A tryptophan lies on the strands that form this binding site, near a tyrosine and a leucine, with arginines around them. The target is the phytocyanin domain of early nodulin-like protein 16 from Arabidopsis thaliana, and the binder is an 80-residue miniprotein that meets it with two helices.

Target sequence: KRWTVGDNKFWNPNINYTIWAQDKHFYLDDWLYFVYERNQYNVIEVNETNYISCNPNNPIANWSRGAGRDLVHLNVTRHYYLISGNGGGCYGGMKLAVLVEK

Starting binder: SEKERRIKALVEDFEEALDRLDDRKEALEAMGPAGAGIPVNLSVNLGGEPLPLTFTLETAQEALAKIENKVFKLLEELQQ

Here is the predicted structure of the unmutated complex.
Amino acid sequence: KRWTVGDNKFWNPNINYTIWAQDKHFYLDDWLYFVYERNQYNVIEVNETNYISCNPNNPIANWSRGAGRDLVHLNVTRHYYLISGNGGGCYGGMKLAVLVEK
Amino acid sequence: SEKERRIKALVEDFEEALDRLDDRKEALEAMGPAGAGIPVNLSVNLGGEPLPLTFTLETAQEALAKIENKVFKLLEELQQ
């Protein structure tokens, strides 16, 4: 299944992605699809500590490809923590935590 | 695995298709008002399958939606 993160609000500041995610279940081989203005933000995967602190250093993965339309493959049953490390985005609410179920 | 390799290649095809679409949009935008309404033809390769597109600046979002729909259809088929 494909999930457009934030639905029609996309990946932007001042959106509560915890609320967006809370009524959803994410399974193995689902995809998160992030849509934003190219070069304004990014999509990086971080550990839980850095998700809480909005620290973009030493990311687990950089999912950004440059077009502002990034795909994250949920291929492991674990928590994924995604933030924008650019543009002060994470401090503006551009952070998402999902738990992938079997 | 072969499935994982094909999925990775398809995601790379998506990125290339998006870049090529953006390049054509930028070329039309660089023409200023003269670029309005000029149709461009673009064929992108997604998972070994060609997807021919014809679009203007006004209809570029429809071409993008076709790329998205094709990529996710192919991803779904690979993950069956």
């Amino acid at each position: 299944k494909r999930w457009t993160v934030g639905d029609n609000k996309f990946w932007n500041p001042n959106i509560n992605y915890t609320i967006w995610a809370q009524d959803k279940h994410f399974y193995l081989d689902d995809w998160l699809y992030f849509v934003y203005e190219r070069n304004q933000y990014n999509v990086i995967e971080v550990n839980e500590t850095n998700y809480i602190s909005c620290n973009p250093n030493n990311p687990i993965a950089n999912w950004s490809r440059g077009a502002g339309r990034d795909l994250v493959h949920l291929n492991v049953t674990r928590h994924y923590y995604l933030i924008s490390g650019n543009g002060g985005g994470c401090y503006g609410g551009m952070k998402l935590a999902v738990l992938v179920e079997k | 695995s072969e499935k994982e390799r094909r999925i990775k290649a398809l995601v790379e095809d998506f990125e290339e298709a998006l870049d090529r679409l953006d390049d054509r949009k930028e070329a039309l935008e660089a023409m200023g008002p003269a670029g309005a309404g000029i149709p461009v033809n673009l064929s992108v390769n997604l998972g070994g399958e060609p997807l021919p597109l014809t679009f203007t600046l006004e209809t570029a979002q429809e071409a993008l939606a076709k790329i998205e729909n094709k990529v996710f259809k192919l991803l779904e088929e690979l993950q069956q």

All structures and binding effects here are computed predictions, not measurements. The target's site comprises R2, D29, W31, Y33, R69, L71 and H73 on strands, and R38, R65, G66 and A67 in loops. Every other residue named belongs to the binder. Each round edits the best design so far, called the reference.

## Round 1: position 19

Q: Binder D19, in helix 1, grazes target R38. What does D to V at position 19 do?

A: The edit is predicted to be tolerated, without gain, so the reference stays. V19 brushes target A67, while binder E26 gains a salt bridge to R38.

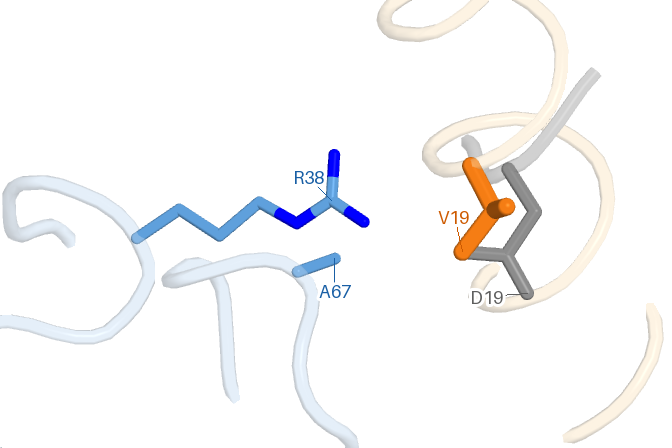
D to V at position 19, with the old side chain gray, the new one orange, and target R38 and A67 blue. In every panel, a dashed line is a polar contact in that particular model; the text follows the consensus of the predictions, so the two can differ.

## Round 2: position 66

Q: Binder K66, in helix 2, has no lasting target contact. Does K to E at position 66 matter?

A: The charge reversal is predicted to be neutral and is not kept. E66 makes no steady contact either, which probably explains why.

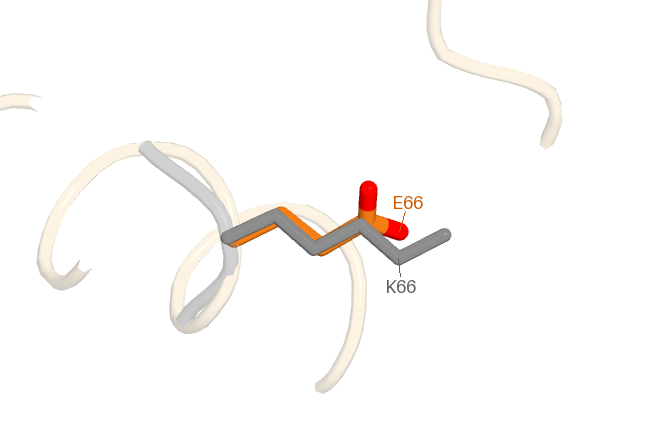
K to E at position 66, with no target residue near enough to draw.

## Round 3: position 15

Q: Binder E15, in helix 1, rests against target R65 and forms a salt bridge with it. What about E to N at position 15?

A: This is predicted to stabilize the complex slightly and becomes the reference. N15 keeps the packing without the bridge, suggesting that this charge pair adds little.

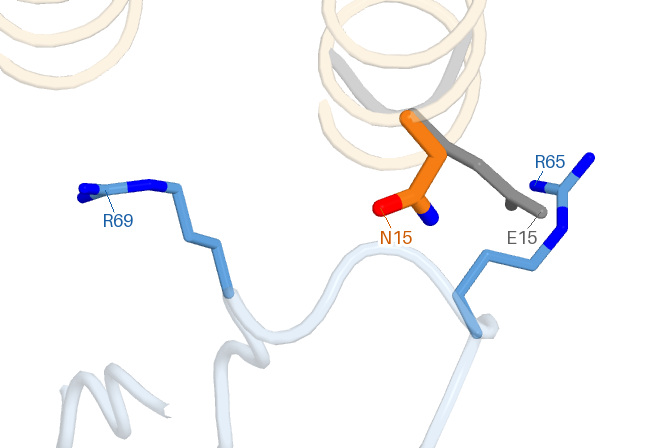
E to N at position 15, with target R65 and R69.

## Round 4: position 19

Q: With N15 in place, binder D19 forms a salt bridge to target R38. How does D to V at position 19 fare here?

A: It is predicted to be advantageous and is carried forward. V19 lightly touches R38 and A67, and binder D23 takes over the bridge. N15 gains a hydrogen bond to the target backbone at R65, while V11 loses target L71. The contrast with round 1 suggests that the effect depends on neighboring residues.

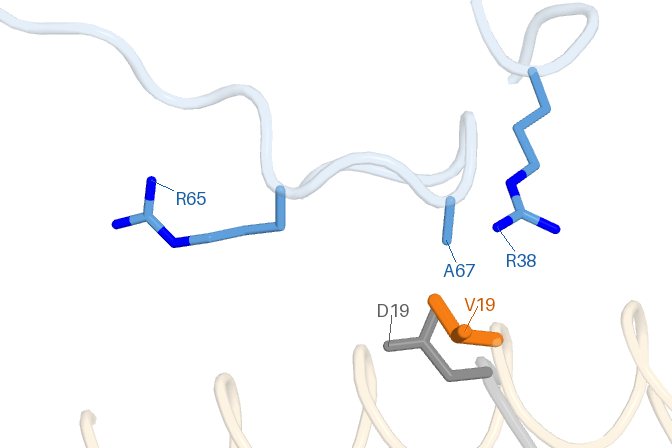
D to V at position 19, with target R38, R65 and A67.

## Round 5: position 22

Q: Binder D22, in helix 1, also forms a salt bridge to target R38. What follows from D to A at position 22?

A: The edit is predicted to stabilize the complex and joins the reference. A22 and binder E26 now lie against R38, although hydrogen bonds to target R65 and H73 and the L18 contact with A67 disappear. A small side chain may let the arginine settle against the helix.

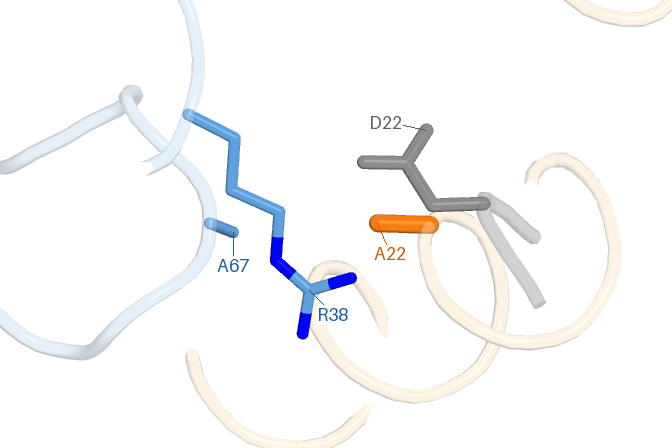
D to A at position 22, with target R38 and A67.

## Round 6: position 79

Q: Binder Q79, in helix 2, touches target W31 and hydrogen-bonds to both it and the D29 backbone. What does Q to L at position 79 do?

A: Leucine is predicted to be damaging, so Q79 stays. L79 contacts both target residues, but its side chain cannot form hydrogen bonds, the likely cost. Binder F72 also loses target Y33.

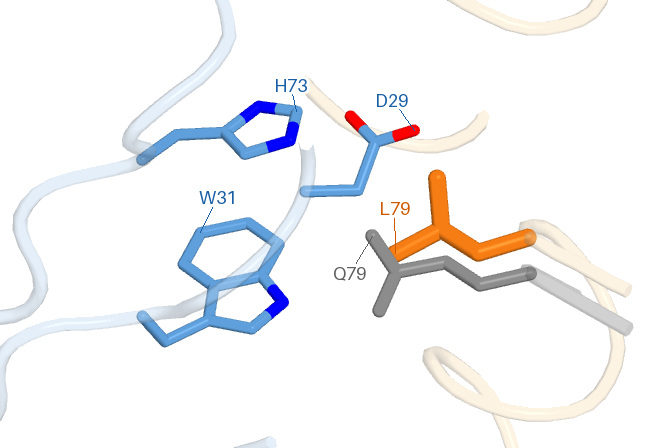
Q to L at position 79, with target D29, W31 and H73.

## Round 7: position 61

Q: Binder Q61, in helix 2, only just reaches target R69. What about Q to I at position 61?

A: Predicted stability is about the same, and the reference stands. I61 has no steady target contact, so the position appears peripheral.

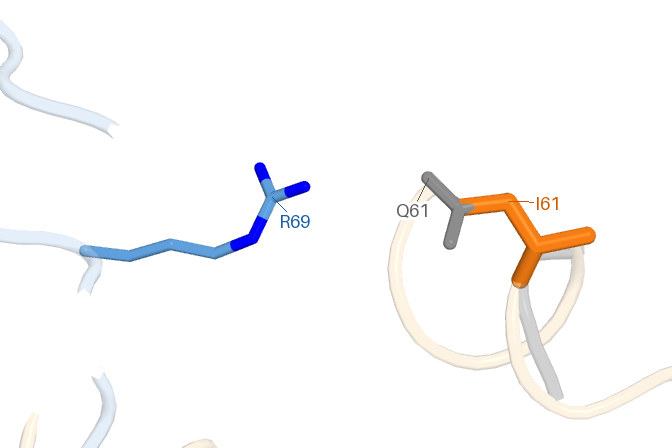
Q to I at position 61, with target R69.

## Round 8: position 15

Q: Binder N15 leans on target R65. How does N to S at position 15 fare?

A: Serine is predicted to be tolerated but is not adopted. It still touches R65, and binder V19 gains target G66. Either small, neutral polar residue seems to serve.

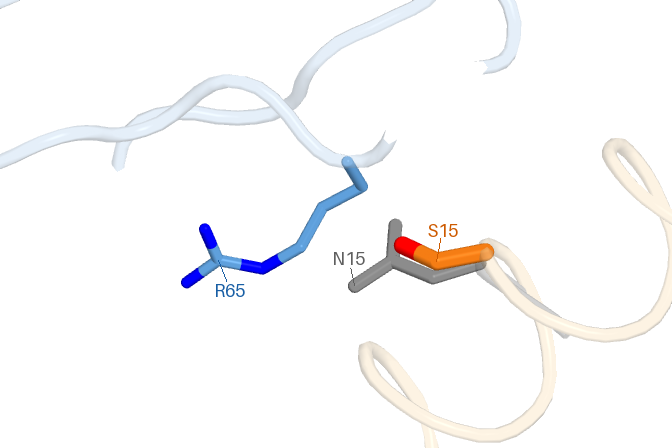
N to S at position 15, with target R65.

## Round 9: position 19

Q: Binder V19 skims target R38, R65, G66 and A67. What happens with V to D at position 19?

A: This is predicted to destabilize the complex greatly, and V19 remains. D19 forms a salt bridge to R38, but binder A22 and E26 stop packing against that arginine. Aspartate may draw R38 out of a better arrangement, or pay a price for shedding water beside the loop.

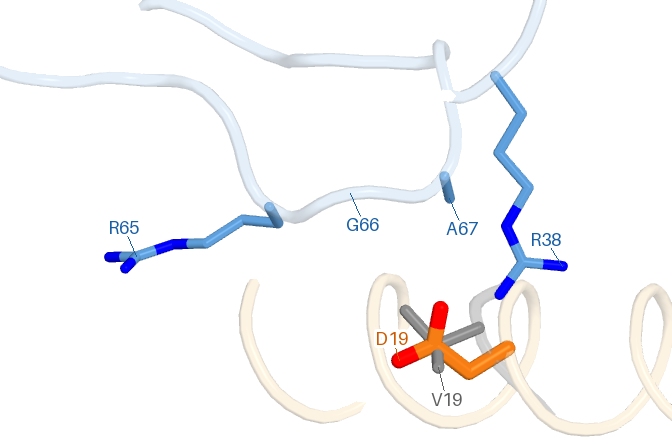
V to D at position 19, with target R38, R65, G66 and A67.

## Round 10: position 22

Q: Binder A22 sits against target R38. What does A to W at position 22 bring?

A: The edit is predicted to be damaging and is dropped. W22 contacts R38 and A67 and hydrogen-bonds to the A67 backbone, yet binder E26 loses its packing with R38. The large ring may crowd the arginine despite adding contacts.

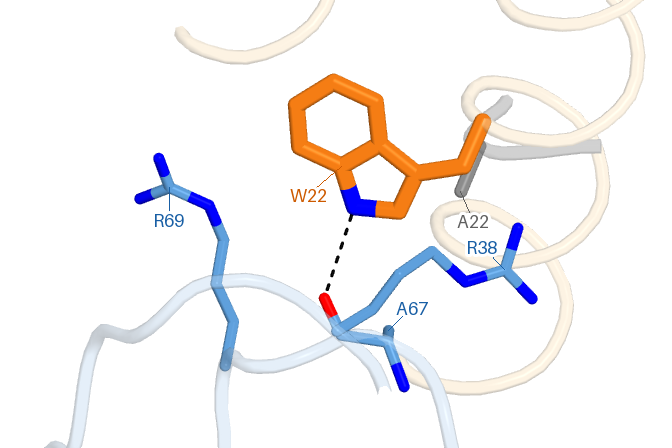
A to W at position 22, with target R38, A67 and R69.

## Round 11: position 64

Q: Binder L64, in helix 2, lies against target R69. Does L to S at position 64 matter?

A: It is predicted to be tolerated, leaving the reference unchanged. S64 hardly reaches R69, while binder V19 gains target G66 and A67. The leucine contact seems dispensable or compensated.

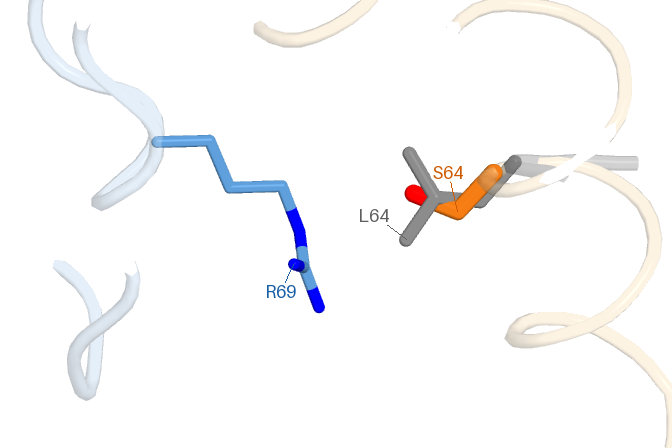
L to S at position 64, with target R69.

## Round 12: position 26

Q: Binder E26, in helix 1, meets target R38 through packing and a salt bridge. What about E to N at position 26?

A: Asparagine is predicted to destabilize the complex, so E26 is retained. N26 merely grazes R38, and binder A22 loses its contact there too. A negative charge at this position probably helps hold the arginine in place.

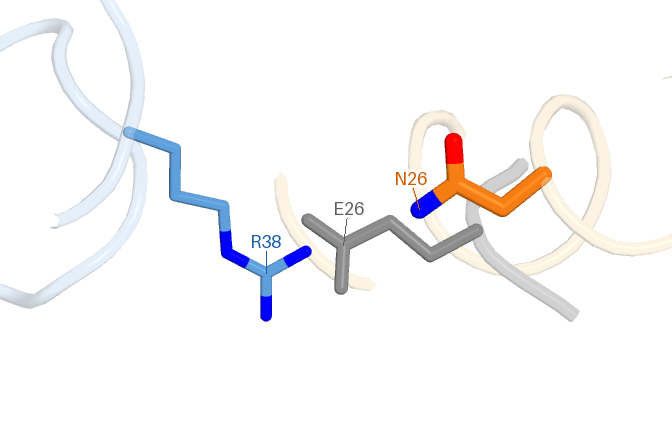
E to N at position 26, with target R38.

## Round 13: position 68

Q: Binder E68, in helix 2, touches and hydrogen-bonds to target Y33 and forms a salt bridge with R69. How does E to F at position 68 fare?

A: It is predicted to be damaging and is not kept. F68 rests on target R2 and Y33 without either polar link, and binder F72 trades Y33 for W31. Aromatic packing apparently cannot replace the carboxylate's interactions.

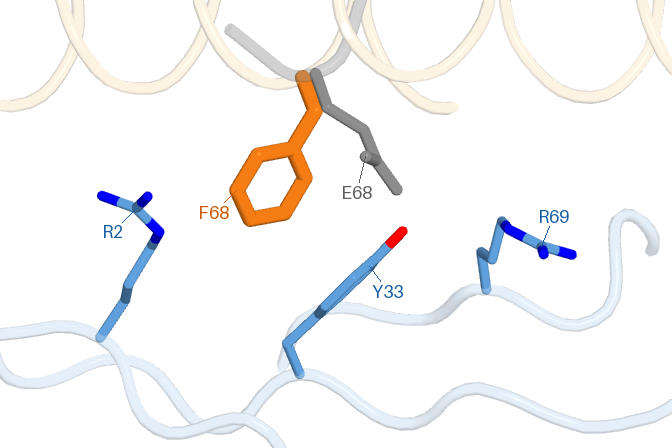
E to F at position 68, with target R2, Y33 and R69.

## Round 14: position 11

Q: Binder V11, in helix 1, contacts target W31. What does V to S at position 11 do?

A: The edit is predicted to destabilize the complex, and V11 stays. S11 still touches W31, but binder Q79 loses its packing there. A small hydroxyl side chain probably covers the indole ring less well than nonpolar valine.

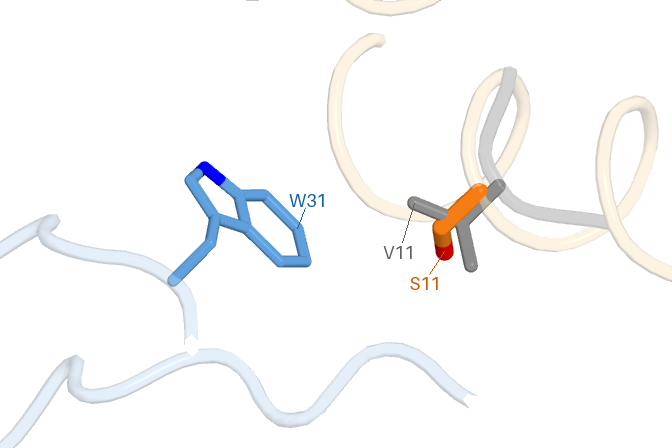
V to S at position 11, with target W31.

## Round 15: position 47

Q: G47 lies in a binder loop without persistent target contact. What follows from G to A at position 47?

A: The predicted effect is neutral, so the reference holds. A47 also stays off the target, presumably leaving its methyl group little to contribute.

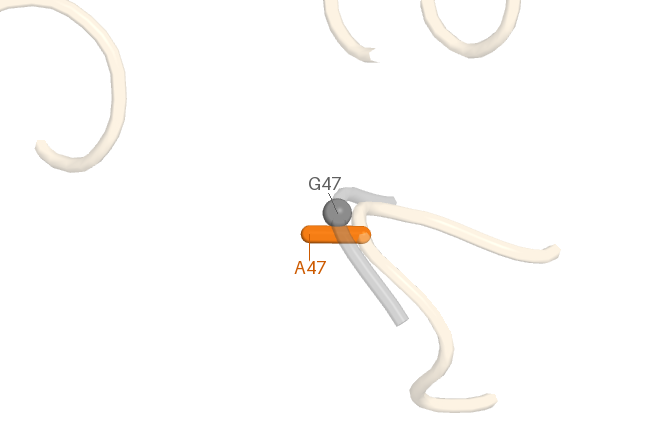
G to A at position 47, with no target residue near enough to draw.

## Round 16: positions 26, 64 and 76

Q: Binder E26 packs and pairs with target R38, L64 touches target R69, and E76, in helix 2, has no steady partner. What happens with E to D at position 26, L to V at position 64 and E to D at position 76 together?

A: The combination is predicted to be slightly advantageous and becomes the reference. D26 keeps the salt bridge without the packing, V64 still touches R69, and D76 gains a bridge to target R2. The binder's A22 backbone now hydrogen-bonds to R38, and V19 settles on G66 and A67. The added polar links may help, but no single edit can be credited.

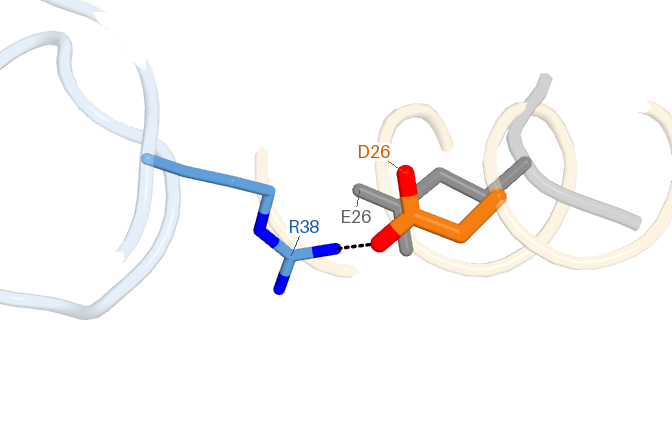
E to D at position 26, with target R38.

## Round 17: position 19

Q: Binder V19 now rests on target G66 and A67. What about V to A at position 19?

A: Alanine is predicted to be tolerated, though it is not carried forward. A19 only brushes R38 and A67, so valine's packing seems to add little.

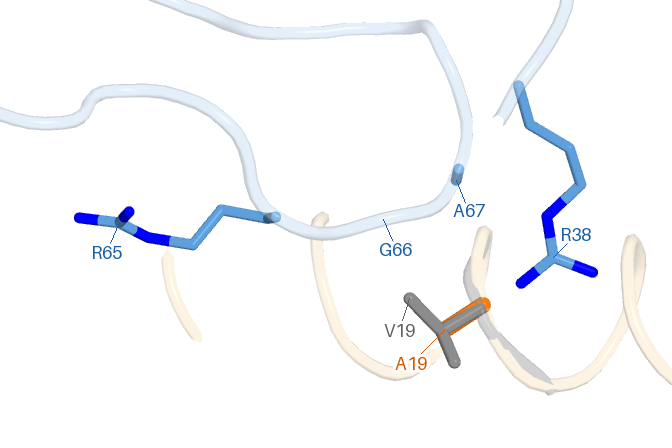
V to A at position 19, with target R38, R65, G66 and A67.

## Round 18: position 19

Q: With V19 still on target G66 and A67, how does V to S at position 19 fare?

A: Predicted stability hardly changes, and V19 stays. S19 lightly touches R38 and A67, and binder L75 loses target W31. Avoiding aspartate here seems to matter more than being hydrophobic.

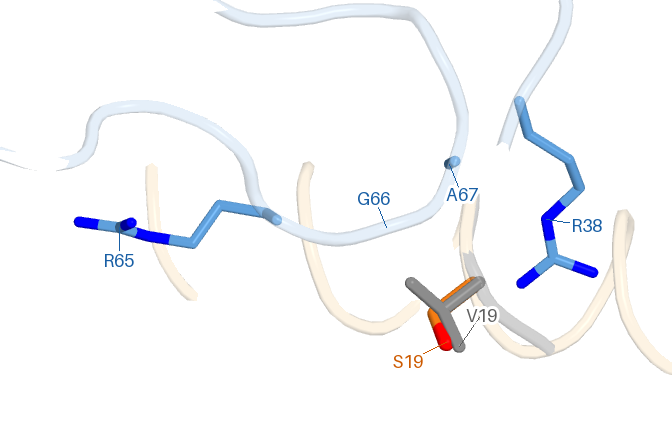
V to S at position 19, with target R38, R65, G66 and A67.

## Round 19: position 7

Q: Binder I7, in helix 1, lies against target W31. What does I to M at position 7 do?

A: The edit is predicted to be tolerated and is not kept. M7 contacts target H73 instead, perhaps an even exchange.

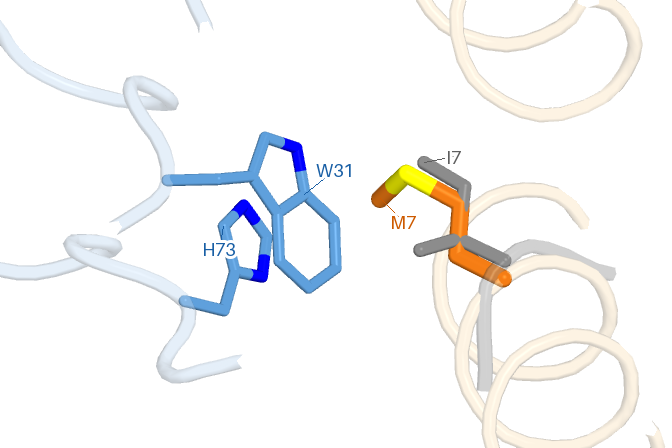
I to M at position 7, with target W31 and H73.

## What this target wants

The best design overall comes from round 16 and carries N15, V19, A22, D26, V64 and D76. Its complex is confidently modelled and is predicted to be far more stable than the starting one.

Final binder: SEKERRIKALVEDFNEALVRLADRKDALEAMGPAGAGIPVNLSVNLGGEPLPLTFTLETAQEAVAKIENKVFKLLDELQQ

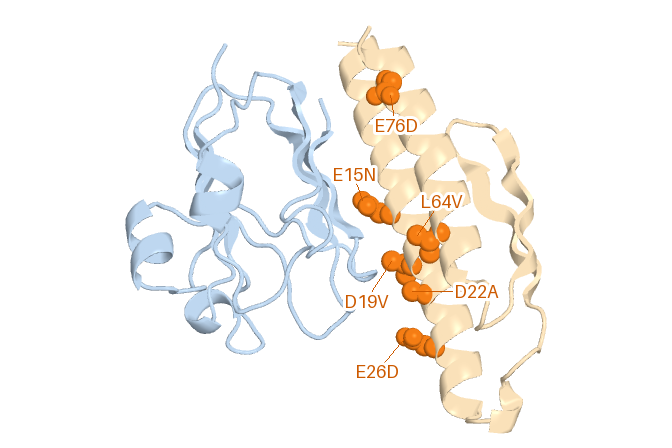
The final complex, with the target pale blue, the binder pale orange, and side chains that differ from the start as orange spheres.

On the target's strands, the predictions favor nonpolar cover for W31, supplied by binder V11 alongside I7 and L75. Binder F14 and F72 cover target Y33 and L71, though neither is tested by an edit. Specific polar partners matter too: glutamate at binder position 68 for Y33 and R69, and glutamine at 79 for W31 and the D29 backbone.

At the target's loops, the predictions favor a neutral polar residue at binder position 15, valine, alanine or serine at 19, and alanine at 22. An acid at 26 joins binder D23 in holding target R38. They disfavor aspartate at 19 or 22, tryptophan at 22, serine at 11, asparagine at 26, and the hydrophobic replacements tried at 68 and 79. Even on this arginine-rich site, the predicted value of a salt bridge depends on where it sits.